User: The target is bacterial L-rhamnose mutarotase: MARFGFKMQLRSEDVIEEYERLHRAVDADVLEAHTRSGISNYSIFRSGLDLFARLEADDPHASIAKLKSEPVMEGWFAKTNPLMAVDENNTPKMTEIPEIFYMA
The starting nanobody is: QVQLQESGGGLVQAGGSLRLSCTTSGFTFNDLYGSWFRQAPGEEREFVGRIFEADPLMHYADSVKGRFTISRDNAKNTFYLQMNSLKTEDTAVYYCAASTRSGLNPYWGQGTQVTVSS

The two are predicted to dock like this:
């Protein structure tokens, strides 16, 4: 299991409440898709518009790709993607960040 | 404009070999994490293997380890999947995927069919 950190960003302050509301009641099928993709210990932290996330997986890049291919995730991303800041290709920003400290 | 295009699929007898290609455009190729996935009818998409530019660590699913090899040609902006000792259970649509550290959302190709007959 590798620890993996990344950051995302909300597009504006007016979407913060909706983003947090969606994450308080995530459907069981969506959670199960994360587990099927090999993801565990997944947390998202918010400071202003910045989102800081960590997860664990044996191969985080492969797990993220598998998750993004899951049909059940289409409904979820249709709700969350419009809330996100995007890159020049209109894809939600999602950038790996290094782990600089770990204590078991 | 970012694009991935797979080629090289087809029909092959068990024990045979195929090489798939994934040609990329619109990326800085040396930054890419290149991956191969496959999907049989009625099944979830399955990880096959991953390569990162200049990273000597390559990762393969246990079901293909020792039989499949991923490589890259930086001059052609292309990833390859060499499949040897093919089995009927390798029959699937094969997809390439690409992402970067700064853009973790993957881009997918359209897929190429590989059919392994007994």
């Amino acid at each position: 299991m590798a620890r993996f950190g990344f950051k995302m960003q909300l597009r504006s302050e007016d979407v913060i409440e909706e983003y947090e509301r969606l994450h308080r009641a995530v459907d069981a099928d969506v959670l199960e898709a994360h587990t099927r993709s090999g993801i565990s210990n997944y947390s998202i932290f918010r400071s202003g518009l910045d989102l800081f996330a960590r997860l664990e997986a044996d191969d985080p890049h492969a797990s993220i790709a598998k998750l993004k291919s899951e049909p059940v995730m289409e409904g979820w991303f249709a709700k969350t993607n419009p809330l996100m800041a995007v890159d020049e290709n209109n894809t939600p920003k999602m950038t790996e960040i290094p782990e600089i400290f770990y204590m078991a | 404009q970012v694009q991935l295009q797979e080629s090289g699929g087809g029909l092959v007898q068990a024990g045979g070999s195929l090489r798939l290609s994934c040609t990329t455009s619109g990326f800085t190729f040396n930054d890419l994490y290149g991956s191969w996935f496959r999907q049989a009818p009625g099944e979830e998409r399955e990880f096959v293997g991953r390569i990162f530019e200049a990273d000597p660590l390559m990762h393969y699913a246990d079901s293909v380890k020792g039989r499949f090899t991923i490589s890259r040609d930086n001059a052609k902006n292309t990833f390859y999947l060499q499949m040897n000792s093919l089995k009927t259970e390798d029959t699937a649509v094969y997809y390439c995927a690409a992402s970067t550290r700064s853009g973790l959302n993957p881009y997918w190709g359209q897929g190429t069919q590989v059919t392994v007959s007994s």
Where do they meet?

Expert: Numbering each chain sequentially, the nanobody's framework lies against the target helix around Ala62 and Ala65. CDR1 and CDR2 approach target His61 and Asp59, while CDR3 follows the target loop around Met94 and Glu96. All structures and binding outcomes here are computed, not measured.

User: With leucine in place of both Tyr33 and Ser102, does the nanobody hold on as well?

Expert: No, its predicted hold is far weaker. Tyr33 originally touches and hydrogen-bonds to target His61, and the Ser102 backbone bonds to target Thr95. The variant has no reliable placement to show which change matters, and the start remains the reference.

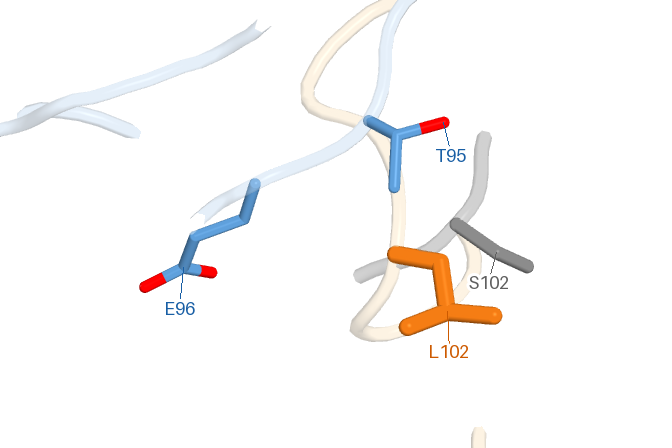
Leucine in place of Ser102, overlaid on the reference pose near target Thr95 and Glu96, with the old side chain gray, the new orange and target residues blue. Dashes in these pictures mark polar contacts in a single prediction; some don't hold up in repeat predictions, and the text doesn't count them.

User: What do isoleucine in place of Tyr33 and alanine in place of Glu53 do to affinity?

Expert: They raise predicted affinity greatly, making this the reference. Ile33 rests on target His61 without the hydrogen bond, while binder Phe52 gains contact with that histidine and binder His59 bonds to target Asp59. Position 53 makes no lasting contact either way. The pair may let CDR2 settle closer.

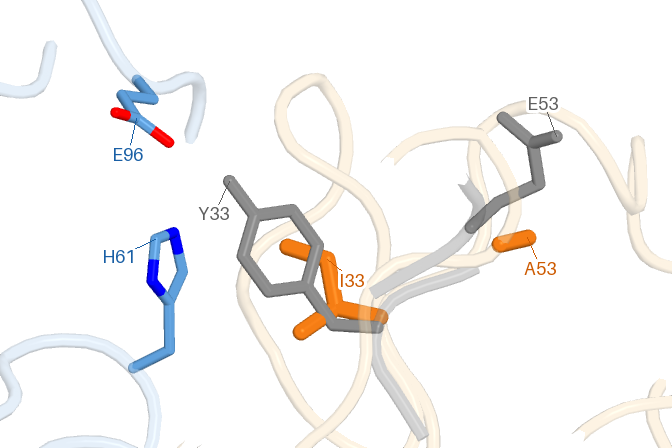
Isoleucine in place of Tyr33 and alanine in place of Glu53, with target His61 and Glu96.

User: What affinity change is expected from tyrosine in place of Arg50 and glutamine in place of Leu104?

Expert: A large decrease, with no dependable pose. Arg50 forms a salt bridge with target Asp59, and Leu104 nestles against target Phe4, Phe6 and Met94. Removing the charge and making that hydrophobic contact polar could both hurt.

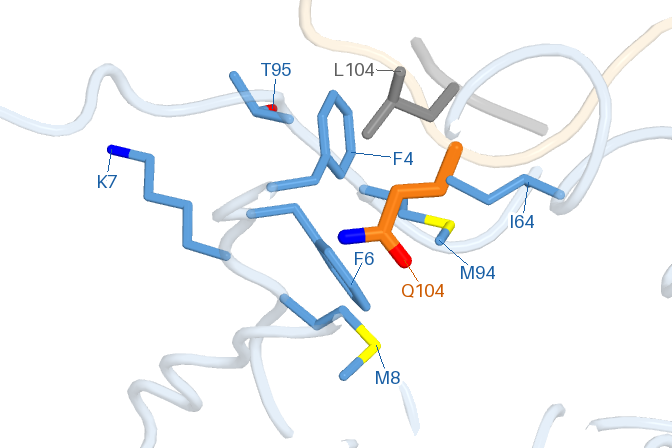
Glutamine in place of Leu104, overlaid on the reference pose near target Phe4, Phe6 and Met94.

User: Do valine in place of Ile33, aspartate in place of Phe52 and tryptophan in place of Asn105 strengthen or weaken binding?

Expert: They are predicted to weaken it sharply. Binder positions 33 and 52 both let go of target His61. Trp105 reaches target Phe77 but lacks asparagine's hydrogen bonds to target Lys68 and the Pro92 backbone. The extra packing apparently cannot cover these losses.

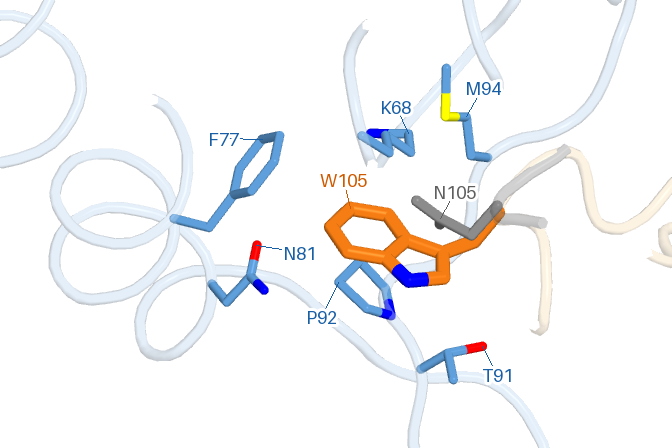
Tryptophan in place of Asn105, with target Lys68, Phe77, Thr91 and Pro92.

User: Would it bind better or worse with glutamine in place of Ile33 and asparagine in place of Arg101?

Expert: Far worse, by prediction, with its placement uncertain. Ile33 lies against target His61, and Arg101 grips target Glu96 through both backbone and charge. Neutral asparagine cannot supply that salt bridge, which may contribute.

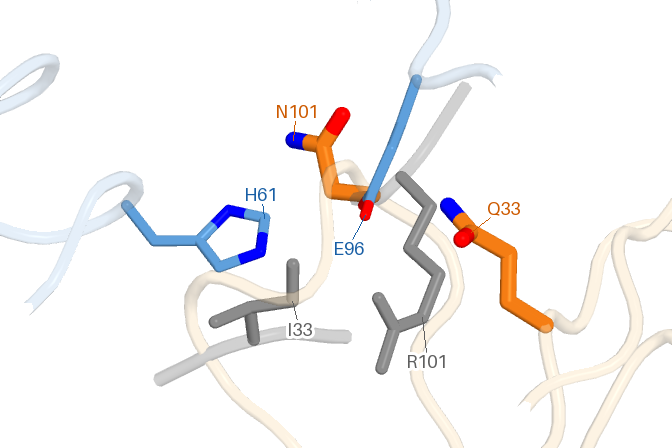
Asparagine in place of Arg101 and glutamine in place of Ile33, with target His61 and Glu96.

User: Does it hold on as well with asparagine in place of Phe52, tyrosine in place of Arg101 and aspartate in place of Pro106?

Expert: No, modelled binding is much poorer, and no clear pose emerges. The changes remove an aromatic ring beside target His61, the charge partner of target Glu96 and a proline resting on target Ala65 and Lys68. Their effects cannot be separated.

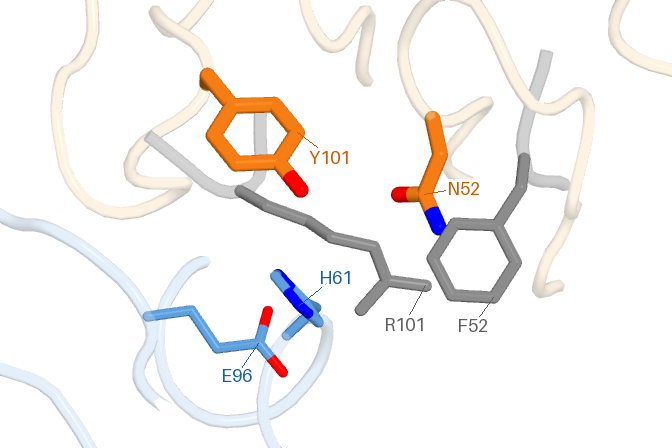
Tyrosine in place of Arg101 and asparagine in place of Phe52, with target His61 and Glu96.

User: Tell me what arginine in place of His59, lysine in place of Arg101 and leucine in place of Pro106 do to affinity.

Expert: They lower predicted affinity steeply, leaving no trustworthy pose. In the reference, His59 hydrogen-bonds to target Asp59. Lysine keeps the positive charge facing target Glu96, so charge there seems insufficient; arginine's shape or proline's rigidity may matter.

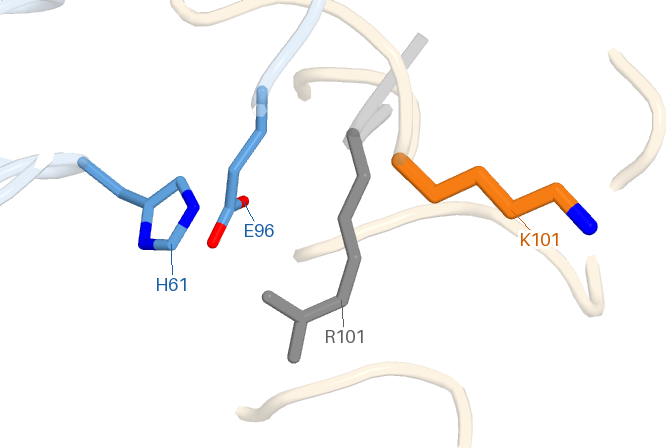
Lysine in place of Arg101, overlaid on the reference pose near target His61 and Glu96.

User: What is expected from valine in place of Ser102 and glutamine in place of Asn105?

Expert: A large drop in predicted affinity, without a settled pose. Asn105 bonds to target Lys68 and Pro92, and the longer glutamine may misplace its amide. Valine might also disturb the backbone bond to target Thr95.

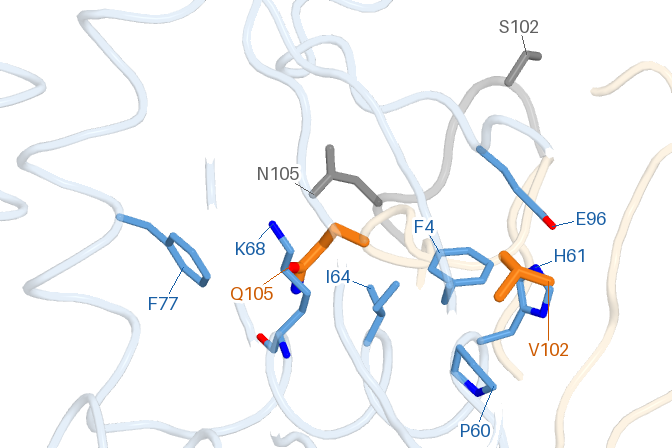
Glutamine in place of Asn105 and valine in place of Ser102, overlaid on the reference pose near target His61, Lys68 and Glu96.

User: Do asparagine in place of Arg50, isoleucine in place of Ser102 and serine in place of Tyr107 strengthen or weaken binding?

Expert: They are predicted to weaken it greatly. The original residues supply a salt bridge to target Asp59 and hydrogen bonds to target Thr95 and Thr91. The variant's placement is too uncertain to say what survives.

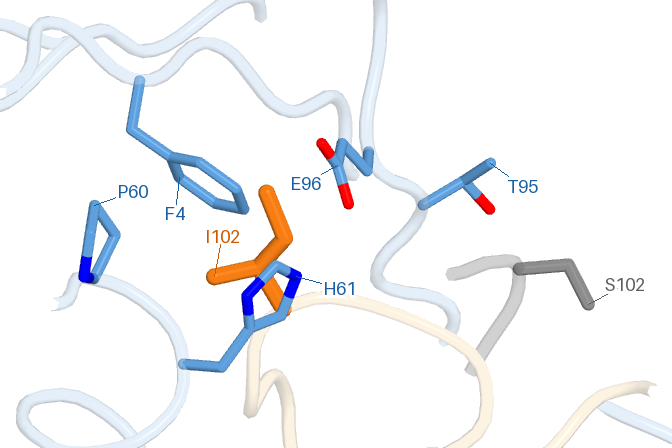
Isoleucine in place of Ser102, overlaid on the reference pose near target His61, Thr95 and Glu96.

User: Is binding better or worse with tyrosine in place of Ser102 and glutamate in place of Pro106?

Expert: Much worse in the prediction, with no convincing pose. Tyrosine adds bulk near target Thr95, and glutamate replaces the rigid ring against target Ala65 and Lys68. Either could distort CDR3.

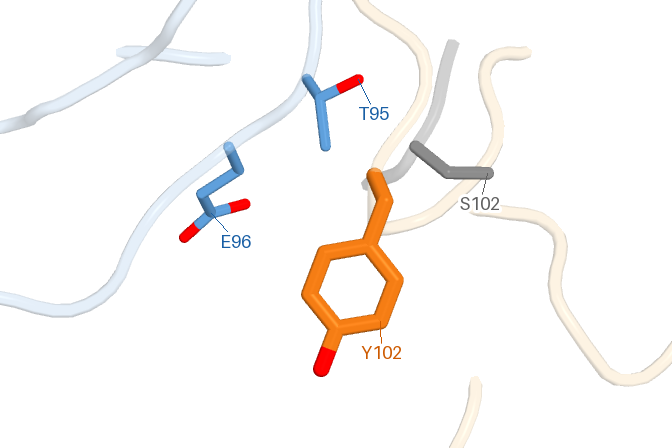
Tyrosine in place of Ser102, overlaid on the reference pose near target Thr95 and Glu96.

User: Does it hold on as well with asparagine in place of Gly103 and leucine in place of Pro106?

Expert: No, its computed hold is far weaker. Gly103 only grazes target Met94, whereas Asn103 bonds to target Asp87 and touches Lys93. But Leu106 loses proline's contact with target Lys68, and the framework loses some helix packing and its salt bridge to target Arg36, suggesting a shifted fit.

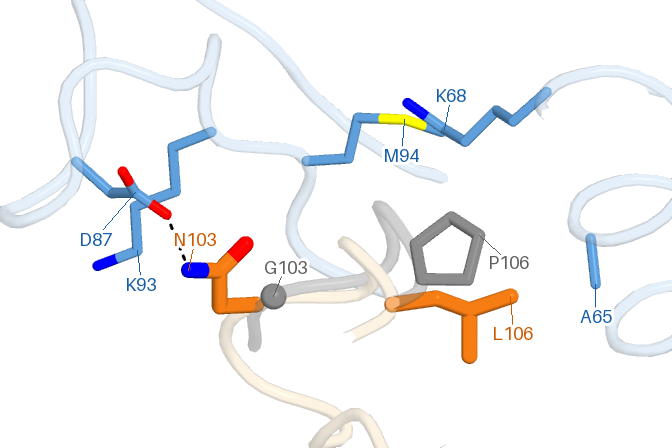
Asparagine in place of Gly103 and leucine in place of Pro106, with target Ala65, Lys68, Asp87 and Lys93.

User: What do threonine in place of Met58 and asparagine in place of Gly103 do to affinity?

Expert: They raise predicted affinity, and this variant becomes the reference. Asn103 adds hydrogen bonds to target Asp87 and the Pro92 backbone, while neither residue at binder position 58 makes steady contact. This points toward Leu106 as the previous variant's problem, although Thr58 could help indirectly.

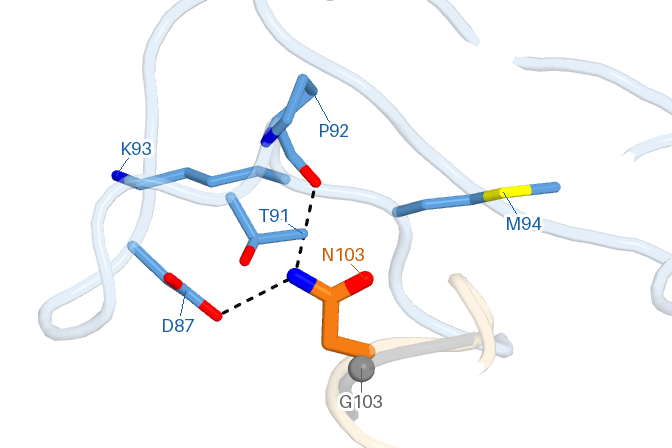
Asparagine in place of Gly103, with target Asp87, Pro92 and Met94.

User: What affinity change is expected from arginine in place of Phe52, threonine in place of Ser102 and isoleucine in place of Leu104?

Expert: A decrease. Thr102 keeps the backbone bond to target Thr95, and Ile104 retains leucine's contacts while adding target His61 and Ile64. Arg52 loses phenylalanine's packing against that histidine, one possible cause.

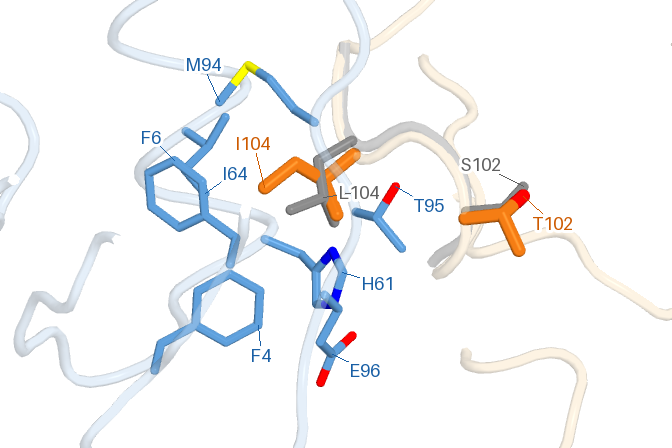
Isoleucine in place of Leu104 and threonine in place of Ser102, with target Phe4, Phe6, Met94 and Thr95.

User: Do valine in place of Gly34, aspartate in place of Leu57 and asparagine in place of Ser102 strengthen or weaken binding?

Expert: They are predicted to strengthen it, and all three enter the reference. Binder positions 34 and 57 still make no lasting contact, and Asn102 keeps the backbone bond to target Thr95. Binder Phe37 and Leu104 regain contact with target Ala62 and Thr95 respectively, but Asn103 loses both hydrogen bonds. The contacts do not clearly explain the gain.

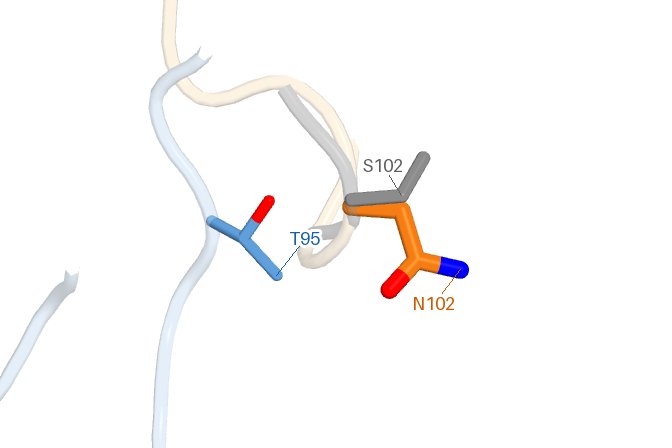
Asparagine in place of Ser102, with target Thr95.

User: Would it bind better or worse with leucine in place of Phe52 and glutamate in place of Leu104?

Expert: Far worse, as modelled. Leu52 merely brushes target His61. Glu104 keeps the backbone bond to target Met94 and gains a bond to His61, but loses target Phe6 and sits near the negative Glu96. Repulsion and a charge in hydrophobic surroundings probably contribute.

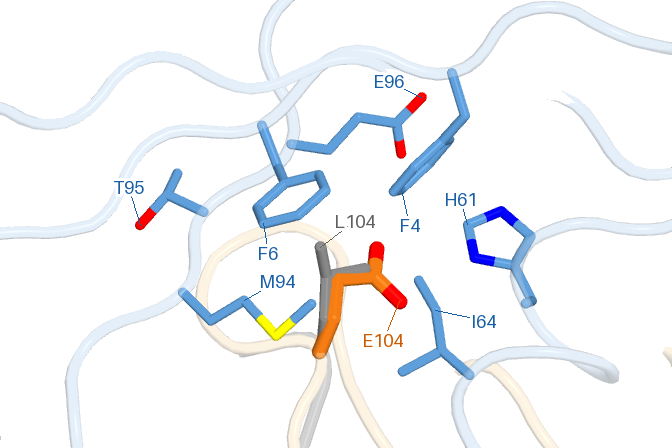
Glutamate in place of Leu104, with target Phe4, Phe6, His61, Met94 and Glu96.

User: Does it hold on as well with methionine in place of Ser35, threonine in place of Ala97 and serine in place of Arg101?

Expert: No, it is predicted to hold less well. Met35 gains packing on target His61, Ala62 and Ala65, while Thr97 loses a faint touch on that last residue. Ser101 hydrogen-bonds to target Glu96 but gives up arginine's packing and salt bridge, which may outweigh the gain.

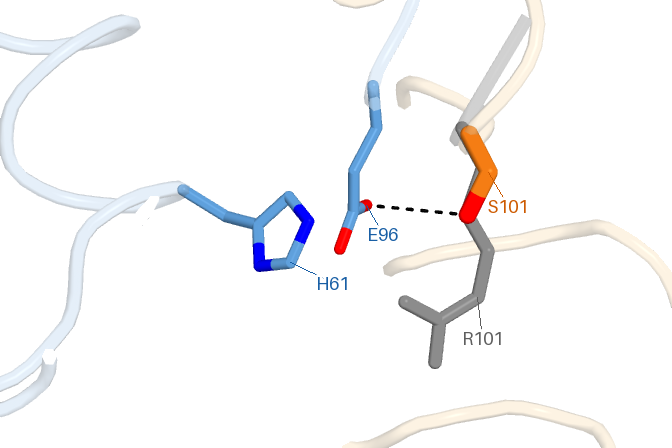
Serine in place of Arg101, with target His61 and Glu96.

User: What do glutamine in place of Phe52 and arginine in place of His59 do to affinity?

Expert: They leave predicted affinity about unchanged, so the reference stays. Gln52 loses contact with target His61, while Arg59 trades histidine's hydrogen bond for salt bridges to target Asp58 and Asp59. Loss and gain plausibly cancel.

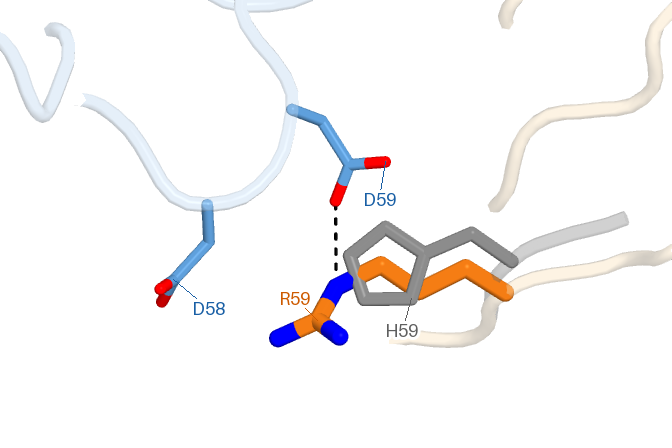
Arginine in place of His59, with target Asp58 and Asp59.

User: What affinity change is expected from asparagine in place of His59, threonine in place of Arg101 and arginine in place of Leu104?

Expert: A large decrease, with no reliable placement. The partners of target Asp59 and Glu96 both change, and a long, charged side chain probably suits target Phe4, Phe6 and Met94 poorly compared with leucine.

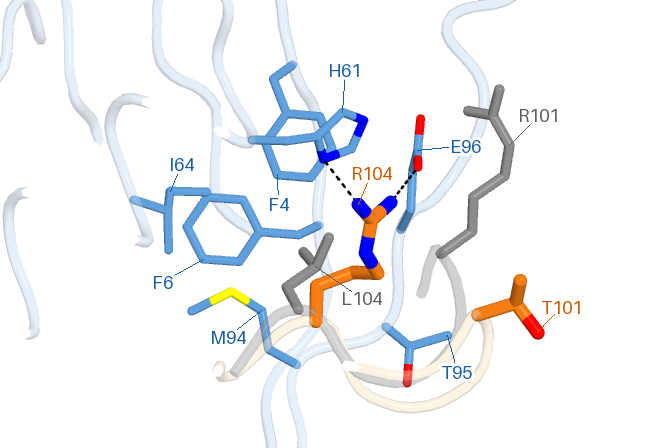
Arginine in place of Leu104 and threonine in place of Arg101, with target Phe4, Phe6, Met94 and Glu96.

User: Do aspartate in place of Phe52 and valine in place of Leu104 strengthen or weaken binding?

Expert: They are predicted to weaken it. Asp52 loses contact with target His61. Val104 keeps the backbone bond to target Met94 and touches Ile64, but seems too short to reach target Phe4 and Phe6. Binder Asn103 regains its hydrogen bonds, apparently without making up the difference.

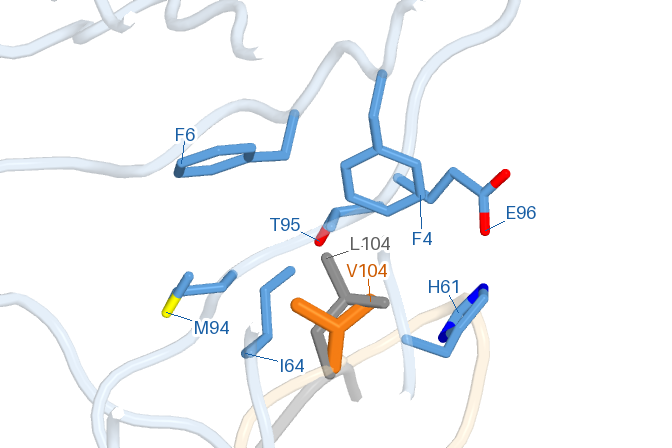
Valine in place of Leu104, with target Phe4, Phe6, Ile64 and Met94.

User: Which design ranks best overall?

Expert: The reference carrying Ile33, Val34, Ala53, Asp57, Thr58, Asn102 and Asn103. Its predicted binding is far better than the start's, and its interface is modelled with confidence.

Its sequence is: QVQLQESGGGLVQAGGSLRLSCTTSGFTFNDLIVSWFRQAPGEEREFVGRIFAADPDTHYADSVKGRFTISRDNAKNTFYLQMNSLKTEDTAVYYCAASTRNNLNPYWGQGTQVTVSS

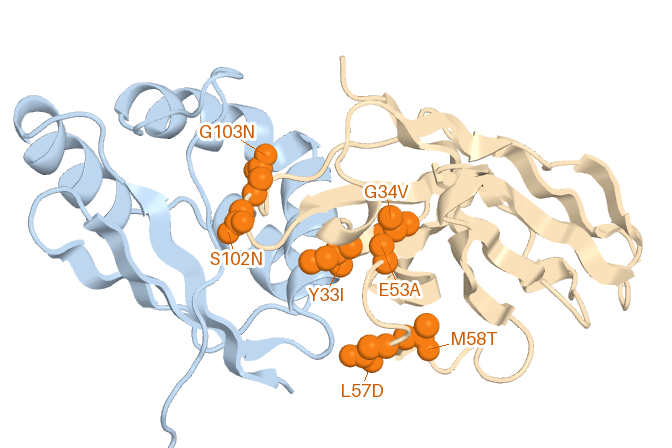
The whole final complex, with the target pale blue, the binder pale orange and side chains that differ from the start as orange spheres.

User: What does this target want from a binder?

Expert: Since the changes come in groups, individual preferences are inferences. In CDR3, the predictions favor Leu104 against target Phe4, Phe6 and Met94, Arg101 paired with target Glu96, and Asn105 and Pro106 beside target Lys68. Binder position 102 appears to suit a compact polar side chain, serine or asparagine.

Elsewhere, they favor nonpolar Ile33 and Phe52 against target His61, with Arg50 and His59 facing target Asp59. Arginine at binder position 59 may offset losing Phe52. Framework Phe37, Phe47 and Trp108 cover the target helix, though no variant tests them.

The predictions argue against polar, charged or shorter side chains at binder position 104, hydrophobic or bulky ones at 102, larger ones at 105, and replacing Arg50, Arg101 or Pro106.